Researcher: The binder covers a mostly helical face of a bacterial DUF86 domain-containing protein, where a hydrophobic patch lies between charged side chains.

Target: MNKNILLYLNDILESIALVEQYVSGVKEEDFSRDKEKQDSVIRRLMIIGEAATRVPKEIRALSPDTQWRAIIGFRNVVIHEYAGVSMGRVWEIVEQELPPLKSQLTTLLSAVSSMAEGKGKSASGT

Starting binder: QSSSGTPAERRRRALFWFFVLLEAGHPELRAYLRAHGYSVDEIEELARAGRVPEELADRLAAIAQEFNRSDGAQ

Co-folded model of the target and the binder:
């Protein structure tokens, strides 16, 4: 198993955790006025998208409910035209899309980790 | 409802990301819409005005789900 896959999945989960910290106790109206938080959140979303590009397609297929193409596509457009993304949409991503992504990737990380351990062990699940 | 993977939730999520990408100018999505016979400019105008008819939203959700599965069918 390529150890870099685990690093990429952990990068996504770590970035989600940082976004959660950044917006802890924050309301949408406060976020919309706080350019520093907006920039910090967008930077984490871009890191998530970049890490997602590095996850092999066969590993992505283990989490088919994950919006891989959309998440990667978001990063690709933001790096070229940051001003085209509304902060209301960014907030909706944080509030509505990051929780299911966290759950999906936590499950995926666990599955990939078991595969790596199984290669070092002869008796994973018979 | 206890599952985030219900058809209604998948539809809503696909449509959400569709408009996020469309508004951001995603070139592959725009090309995909044109290939399916849609006017990107008209859809963008309707979305900006908050006036996307429900029937159009249903068709766009289906297209968004296909887009997520197509060339990215990996």
């Amino acid at each position: 198993m390529n150890k870099n896959i685990l690093l990429y999945l952990n990068d996504i989960l770590e970035s989600i955790a940082l976004v959660e910290q950044y917006v802890s106790g924050v309301k949408e109206e406060d976020f919309s006025r706080d350019k520093e938080k907006q920039d910090s959140v967008i930077r984490r979303l871009m890191i998530i998208g970049e890490a997602a590009t590095r996850v092999p397609k066969e590993i992505r297929a283990l989490s088919p409910d994950t919006q891989w193409r959309a998440i990667i596509g978001f990063r690709n457009v933001v790096i070229h035209e940051y001003a085209g993304v509304s902060m209301g949409r960014v907030w909706e991503i944080v509030e509505q899309e990051l929780p299911p992504l966290k759950s999906q990737l936590t499950t995926l990380l666990s599955a990939v980790s078991s595969m790596a351990e199984g290669k070092g062990k002869s008796a994973s699940g018979t | 409802q206890s599952s985030s993977g219900t058809p209604a939730e998948r539809r809503r999520r696909a449509l959400f990301w569709f408009f996020v990408l469309l508004e951001a100018g995603h070139p592959e999505l725009r090309a995909y819409l044109r290939a399916h016979g849609y006017s990107v400019d008209e859809i963008e105008e309707l979305a900006r005005a908050g006036r996307v008819p429900e029937e159009l939203a249903d068709r766009l959700a289906a297209i968004a789900q296909e887009f997520n599965r197509s060339d990215g069918a990996q």

What holds them together?

Modeller: Chiefly binder helix 1, whose W17, V20 and L21 cover the patch around target F74. Every structure and binding outcome here is computed, with nothing measured.

Researcher: Take L21Y/E28R. Binder L21 rests on target A70, G73 and F74, and E28 forms a salt bridge with target R69. What should happen to binding?

Modeller: It is predicted to be far weaker, with no reliable pose. Tyrosine may be too bulky for that spot, and arginine would face another positive charge. Either could be responsible.

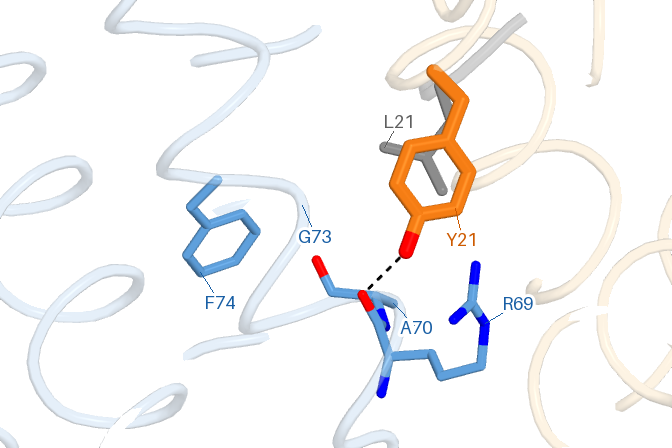
Binder change L21Y near target R69, A70, G73 and F74, with the old side chain gray, the new one orange and target residues blue. Here and below, any dashes link polar atoms that lie close in one sampled model; the text counts only contacts that most of the models share.

Researcher: R10, A14 and G25 only graze target D65, Q67 and V77, respectively. Would R10E/A14T/G25E beat the starting design?

Modeller: Probably not; it falls far short and finds no dependable pose. E10 could repel target D65, but such light contacts hardly explain so large a drop.

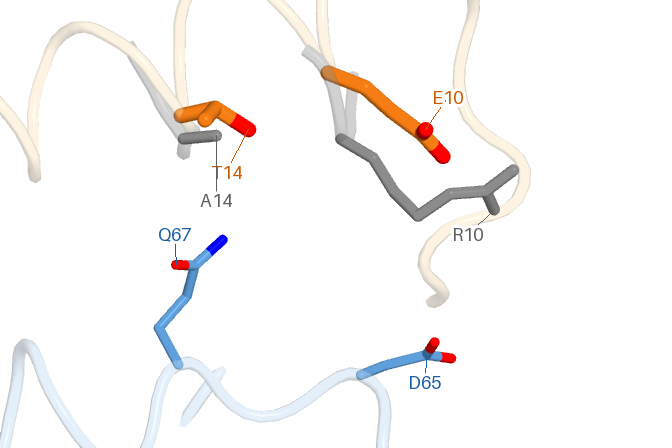
R10E and A14T beside target D65 and Q67.

Researcher: E28 pairs with target R69, which binder F67 also packs against and holds by a backbone hydrogen bond. Does binding go down with E28D/F67W?

Modeller: No, it is predicted to go up, making this the best design so far. W67 keeps both interactions, while D28 only brushes R69. Binder N68 gains a hydrogen bond to the target A70 backbone, and R13 loses its salt bridge to target E97. The larger ring may seat helix 4 better, though the two changes are not separated.

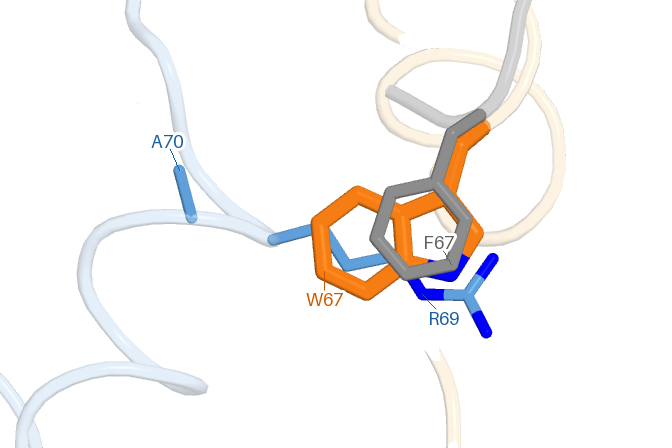
F67W beside target R69 and A70.

Researcher: On that design, V20 touches target F74 and R89, L21 covers A70, G73 and F74, and A24 meets V77. Does V20A/L21A/A24G cost anything?

Modeller: Yes, a great deal of predicted binding. Neither alanine reaches target F74, and both G24 and binder H26 lose V77. Salt bridges return at binder R13 and D28, but apparently cannot replace the hydrophobic packing.

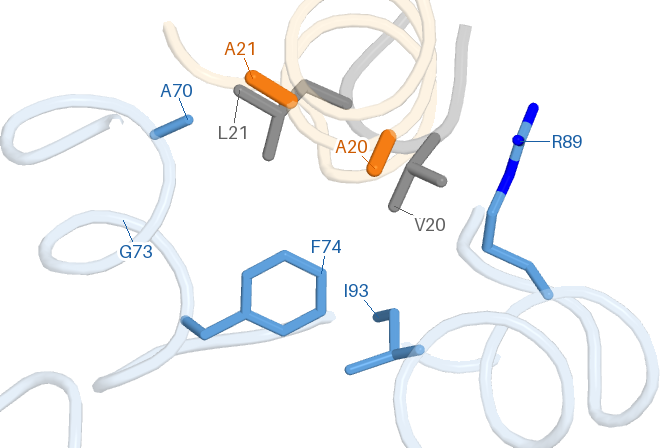
V20A and L21A with target A70, G73, F74, R89 and I93.

Researcher: R10 now lies against target D65, and D71 has a salt bridge and a backbone hydrogen bond with target K57. What is expected of R10H/D71E?

Modeller: Much weaker engagement than the best design so far, without a trustworthy pose. Histidine gives up most of the positive charge near D65, and the longer glutamate may meet K57 poorly; both are guesses.

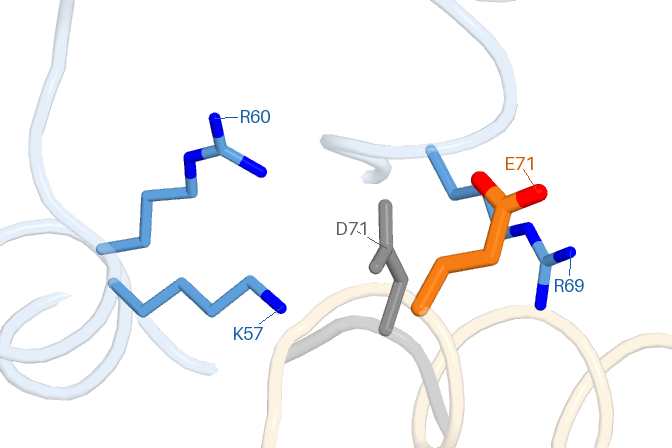
D71E, laid onto the earlier design's pose, near target K57, R60 and R69.

Researcher: Would L21Q/Q74M outdo the best design so far? L21 sits on target A70, G73 and F74, while binder Q74 has no lasting contact.

Modeller: Probably not; it trails by a wide margin. Q21 retains only A70, and M74 stays off the target. The likelier cause is the polar amide replacing leucine over a nonpolar surface.

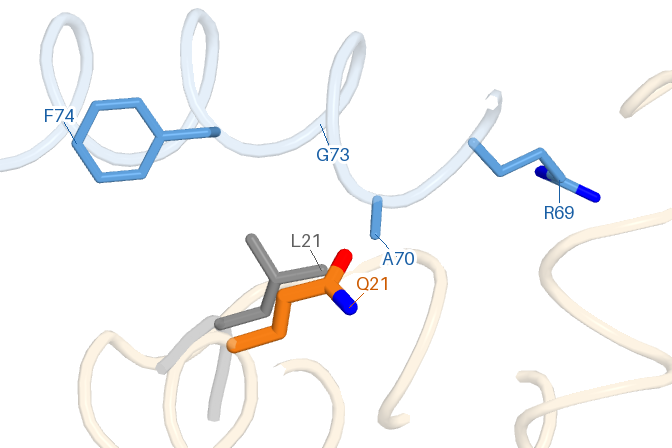
L21Q near target R69, A70, G73 and F74.

Researcher: With R10 against target D65 and V20 against F74 and R89, does R10K/V20M lower binding?

Modeller: Yes, sharply, in the prediction. Yet K10 forms a salt bridge with D65, and M20 keeps both of valine's partners. The contacts leave this loss unexplained.

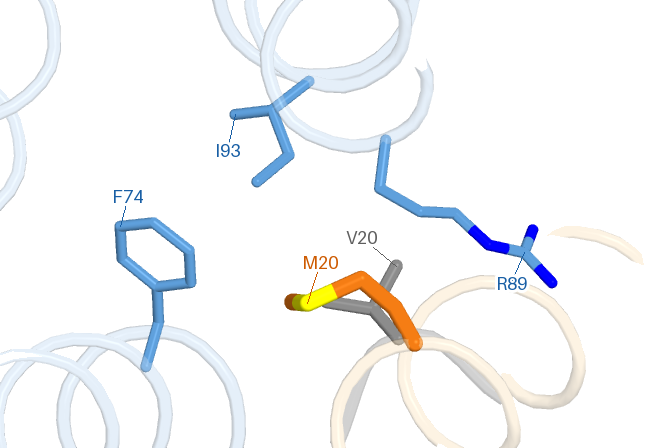
V20M with target F74, R89 and I93.

Researcher: Is there a price for S2H/R13K/W17Y? S2 is free, and R13 touches target Q67 and E97. W17 packs against Q67, A70, I71, F74, I93 and E97, and hydrogen-bonds to E97.

Modeller: Yes, a heavy predicted loss, and no convincing pose. Tyrosine probably cannot match both the breadth of tryptophan's ring and the placement of its hydrogen bond, although the other changes may contribute.

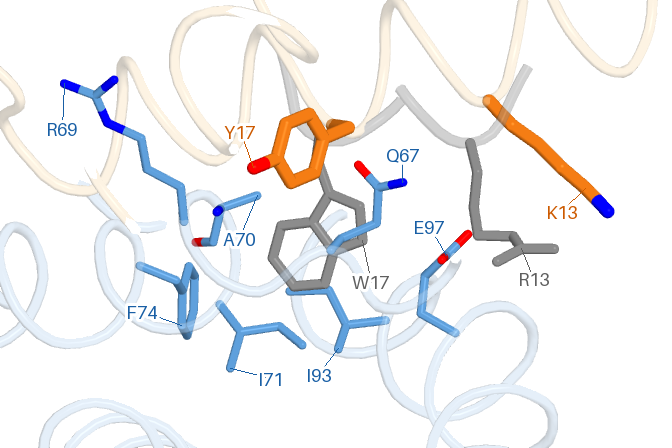
W17Y and R13K, laid onto the earlier design's pose, near target Q67, A70, I71, F74, I93 and E97.

Researcher: V20 contacts target F74 and R89, N68 hydrogen-bonds to Q67 and the A70 backbone, and D71 pairs with K57. What follows from V20E/N68A/D71Q?

Modeller: Probably far weaker engagement; no pose is credible. The candidate puts a charge against target F74, removes N68's amide and neutralizes K57's partner, any of which might hurt.

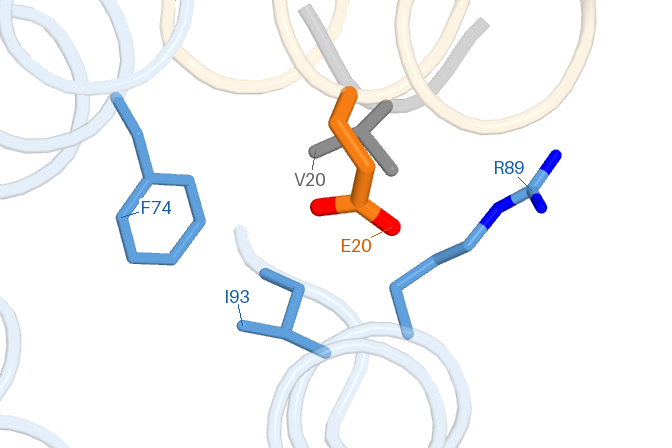
V20E, laid onto the earlier design's pose, near target F74, R89 and I93.

Researcher: V20 lies against target F74 and R89, and E23 forms a salt bridge with that arginine. Would V20T/E23S come out ahead?

Modeller: Probably not; it falls short. T20 keeps valine's contacts and adds a hydrogen bond to R89, but S23 only skims target G84 and R89. That bond seemingly does not offset a lost charge pair and a more polar patch.

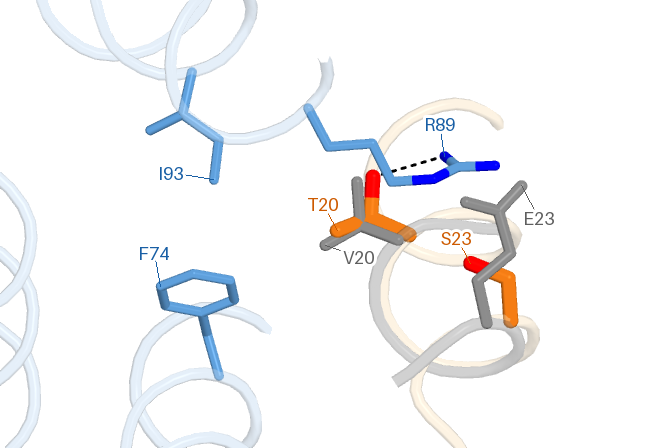
V20T and E23S near target F74, R89 and I93.

Researcher: F16 covers target E92, I93 and E97, D71 holds K57, and Q74 is free. Does binding drop after F16I/D71S/Q74L?

Modeller: Yes, it is predicted to drop. I16 keeps those partners and adds target Q96, and binder F19, V20 and E23 gain packing. However, S71 releases K57, which L74 merely brushes, and W17 loses its hydrogen bond to E97. The polar losses may outweigh the packing.

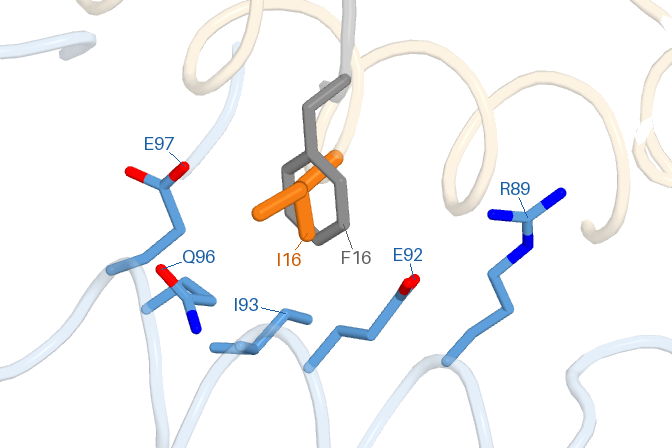
F16I with target R89, E92, I93, Q96 and E97.

Researcher: A14 grazes target Q67, H26 rests on G73 and V77, and A64 makes no regular contact. Do we give anything up with A14L/H26N/A64M?

Modeller: No, predicted binding improves, and this becomes the best design so far. N26 hydrogen-bonds to the G73 backbone while keeping V77, M64 reaches target A70, and L14 still only grazes Q67. Binder R12 and R13 gain hydrogen bonds to Q96 and Q67, respectively, though W17 loses I71. Glycine leaves its backbone accessible, which plausibly suits asparagine, but no change is isolated.

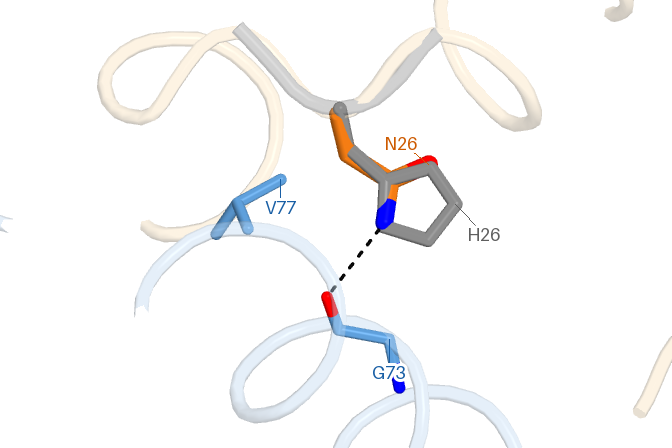
H26N beside target G73 and V77.

Researcher: Here R12 bonds to target Q96 and E97, F16 packs against E92, I93 and E97, and G72 brushes R69. What does R12H/F16Y/G72E do?

Modeller: It probably weakens engagement greatly. H12 lets go, Y16 hydrogen-bonds to E92 but leaves I93, and M64 loses A70, while E72 settles against R69. Losing arginine's reach and the cover on I93 may both matter.

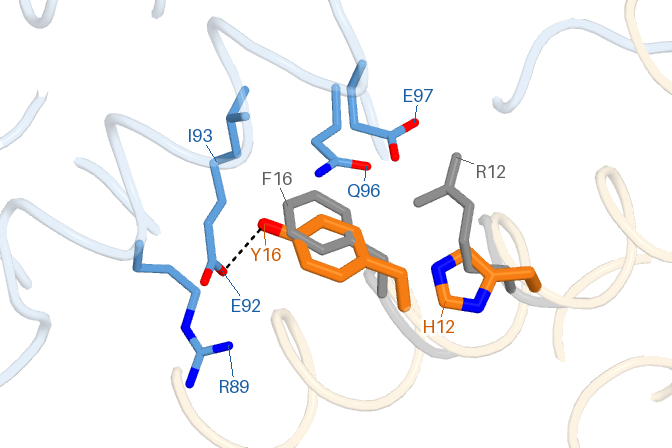
F16Y and R12H near target R89, E92, I93, Q96 and E97.

Researcher: Would F16L/F19H/G72A surpass the best design so far? F16 meets target E92, I93 and E97, while F19 and G72 lightly touch R89 and R69, respectively.

Modeller: Most likely, yes, so it is carried forward. L16 keeps E92 and I93, H19 packs against R89, and A72 brushes K57 and R69. Binder R13, L14 and W17 gain packing on Q96, Q67 and I71, respectively, while M64 loses A70. The smaller leucine may let helix 1 settle, though the credit belongs to the set.

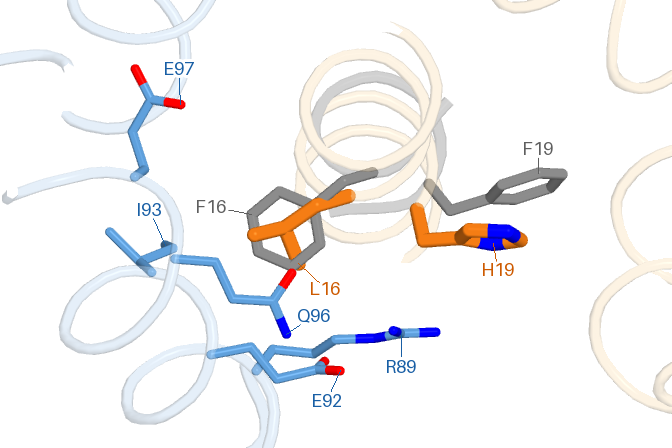
F16L and F19H near target R89, E92, I93, Q96 and E97.

Researcher: L16 covers target E92 and I93, W17 spans the patch and bonds to E97, and S70 grazes R69. Is binding reduced by L16Q/W17N/S70W?

Modeller: Yes, the predicted fall is steep. The binder adopts another pose, with N17 against target M46 and V78, and neither Q16 nor W70 in stable contact. Two polar replacements probably remove the hydrophobic anchor.

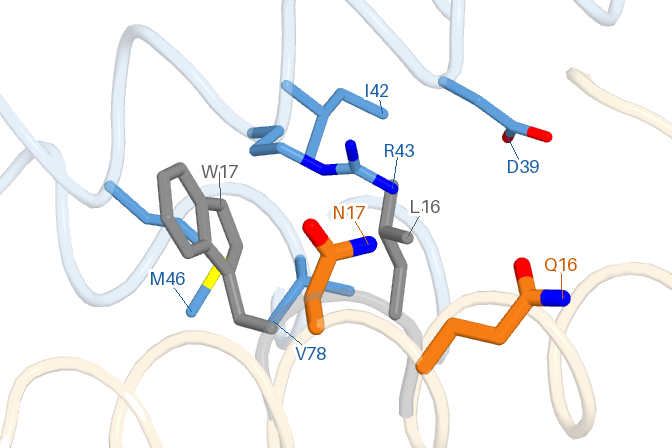
W17N and L16Q, with the old binder laid onto the new pose, near target D39, I42, R43, M46 and V78.

Researcher: L16 meets target E92 and I93, Y32 is free, and W67 packs against R69 and A70, with a backbone hydrogen bond to R69. Does L16F/Y32F/W67F sacrifice binding?

Modeller: Yes, a large amount is predicted to go. F16 adds target E97, F32 brushes R69, and M64 regains A70, but F67 loses A70 and the hydrogen bond. The packing that R13, L14 and W17 had gained disappears. This supports leucine at 16 and tryptophan at 67 without separating their effects from Y32F.

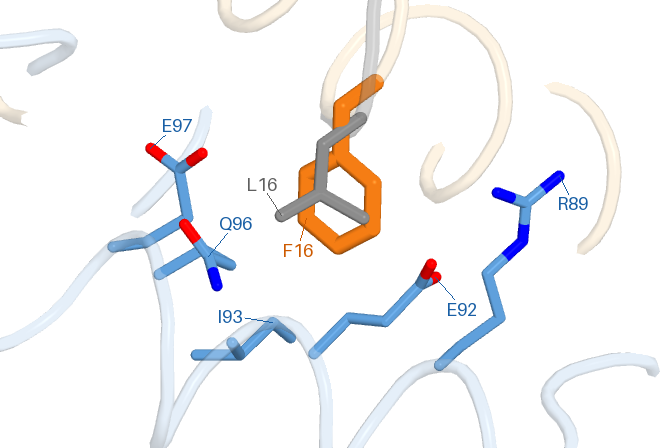
L16F with target R89, E92, I93, Q96 and E97.

Researcher: Which design is best overall?

Modeller: The one combining E28D/F67W, A14L/H26N/A64M and F16L/F19H/G72A, predicted to bind far better than the start, with a confidently modelled interface.

Final binder: QSSSGTPAERRRRLLLWFHVLLEAGNPDLRAYLRAHGYSVDEIEELARAGRVPEELADRLAAIMQEWNRSDAAQ

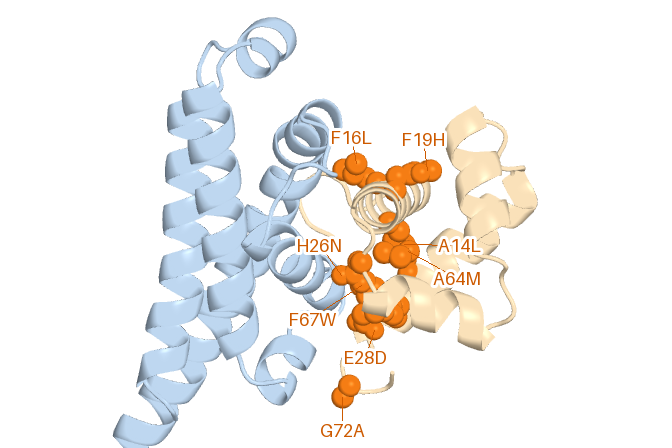
The whole final complex, with the target pale blue, the binder pale orange and side chains that differ from the start as orange spheres.

Researcher: What does this target want from a binder?

Modeller: The predictions favor a closely fitted hydrophobic center: binder W17 across target A70, I71, F74 and I93, bonded to E97, with V20 and L21 against F74, leucine at 16 on I93 and A24 on V77.

Around it, they favor binder acids facing target bases: E23 with R89, D28 with R69, and D71, which in the final model touches K57 and pairs with R60. Binder N26, W67 and N68 hydrogen-bond to the target at G73 and W68 through A70, while R12 bonds to Q96.

They disfavor shrinking, enlarging or adding polarity at binder 17, 20 and 21, and candidates altering R10 or D71 also fare worse. Because changes come in groups, each single preference remains an inference.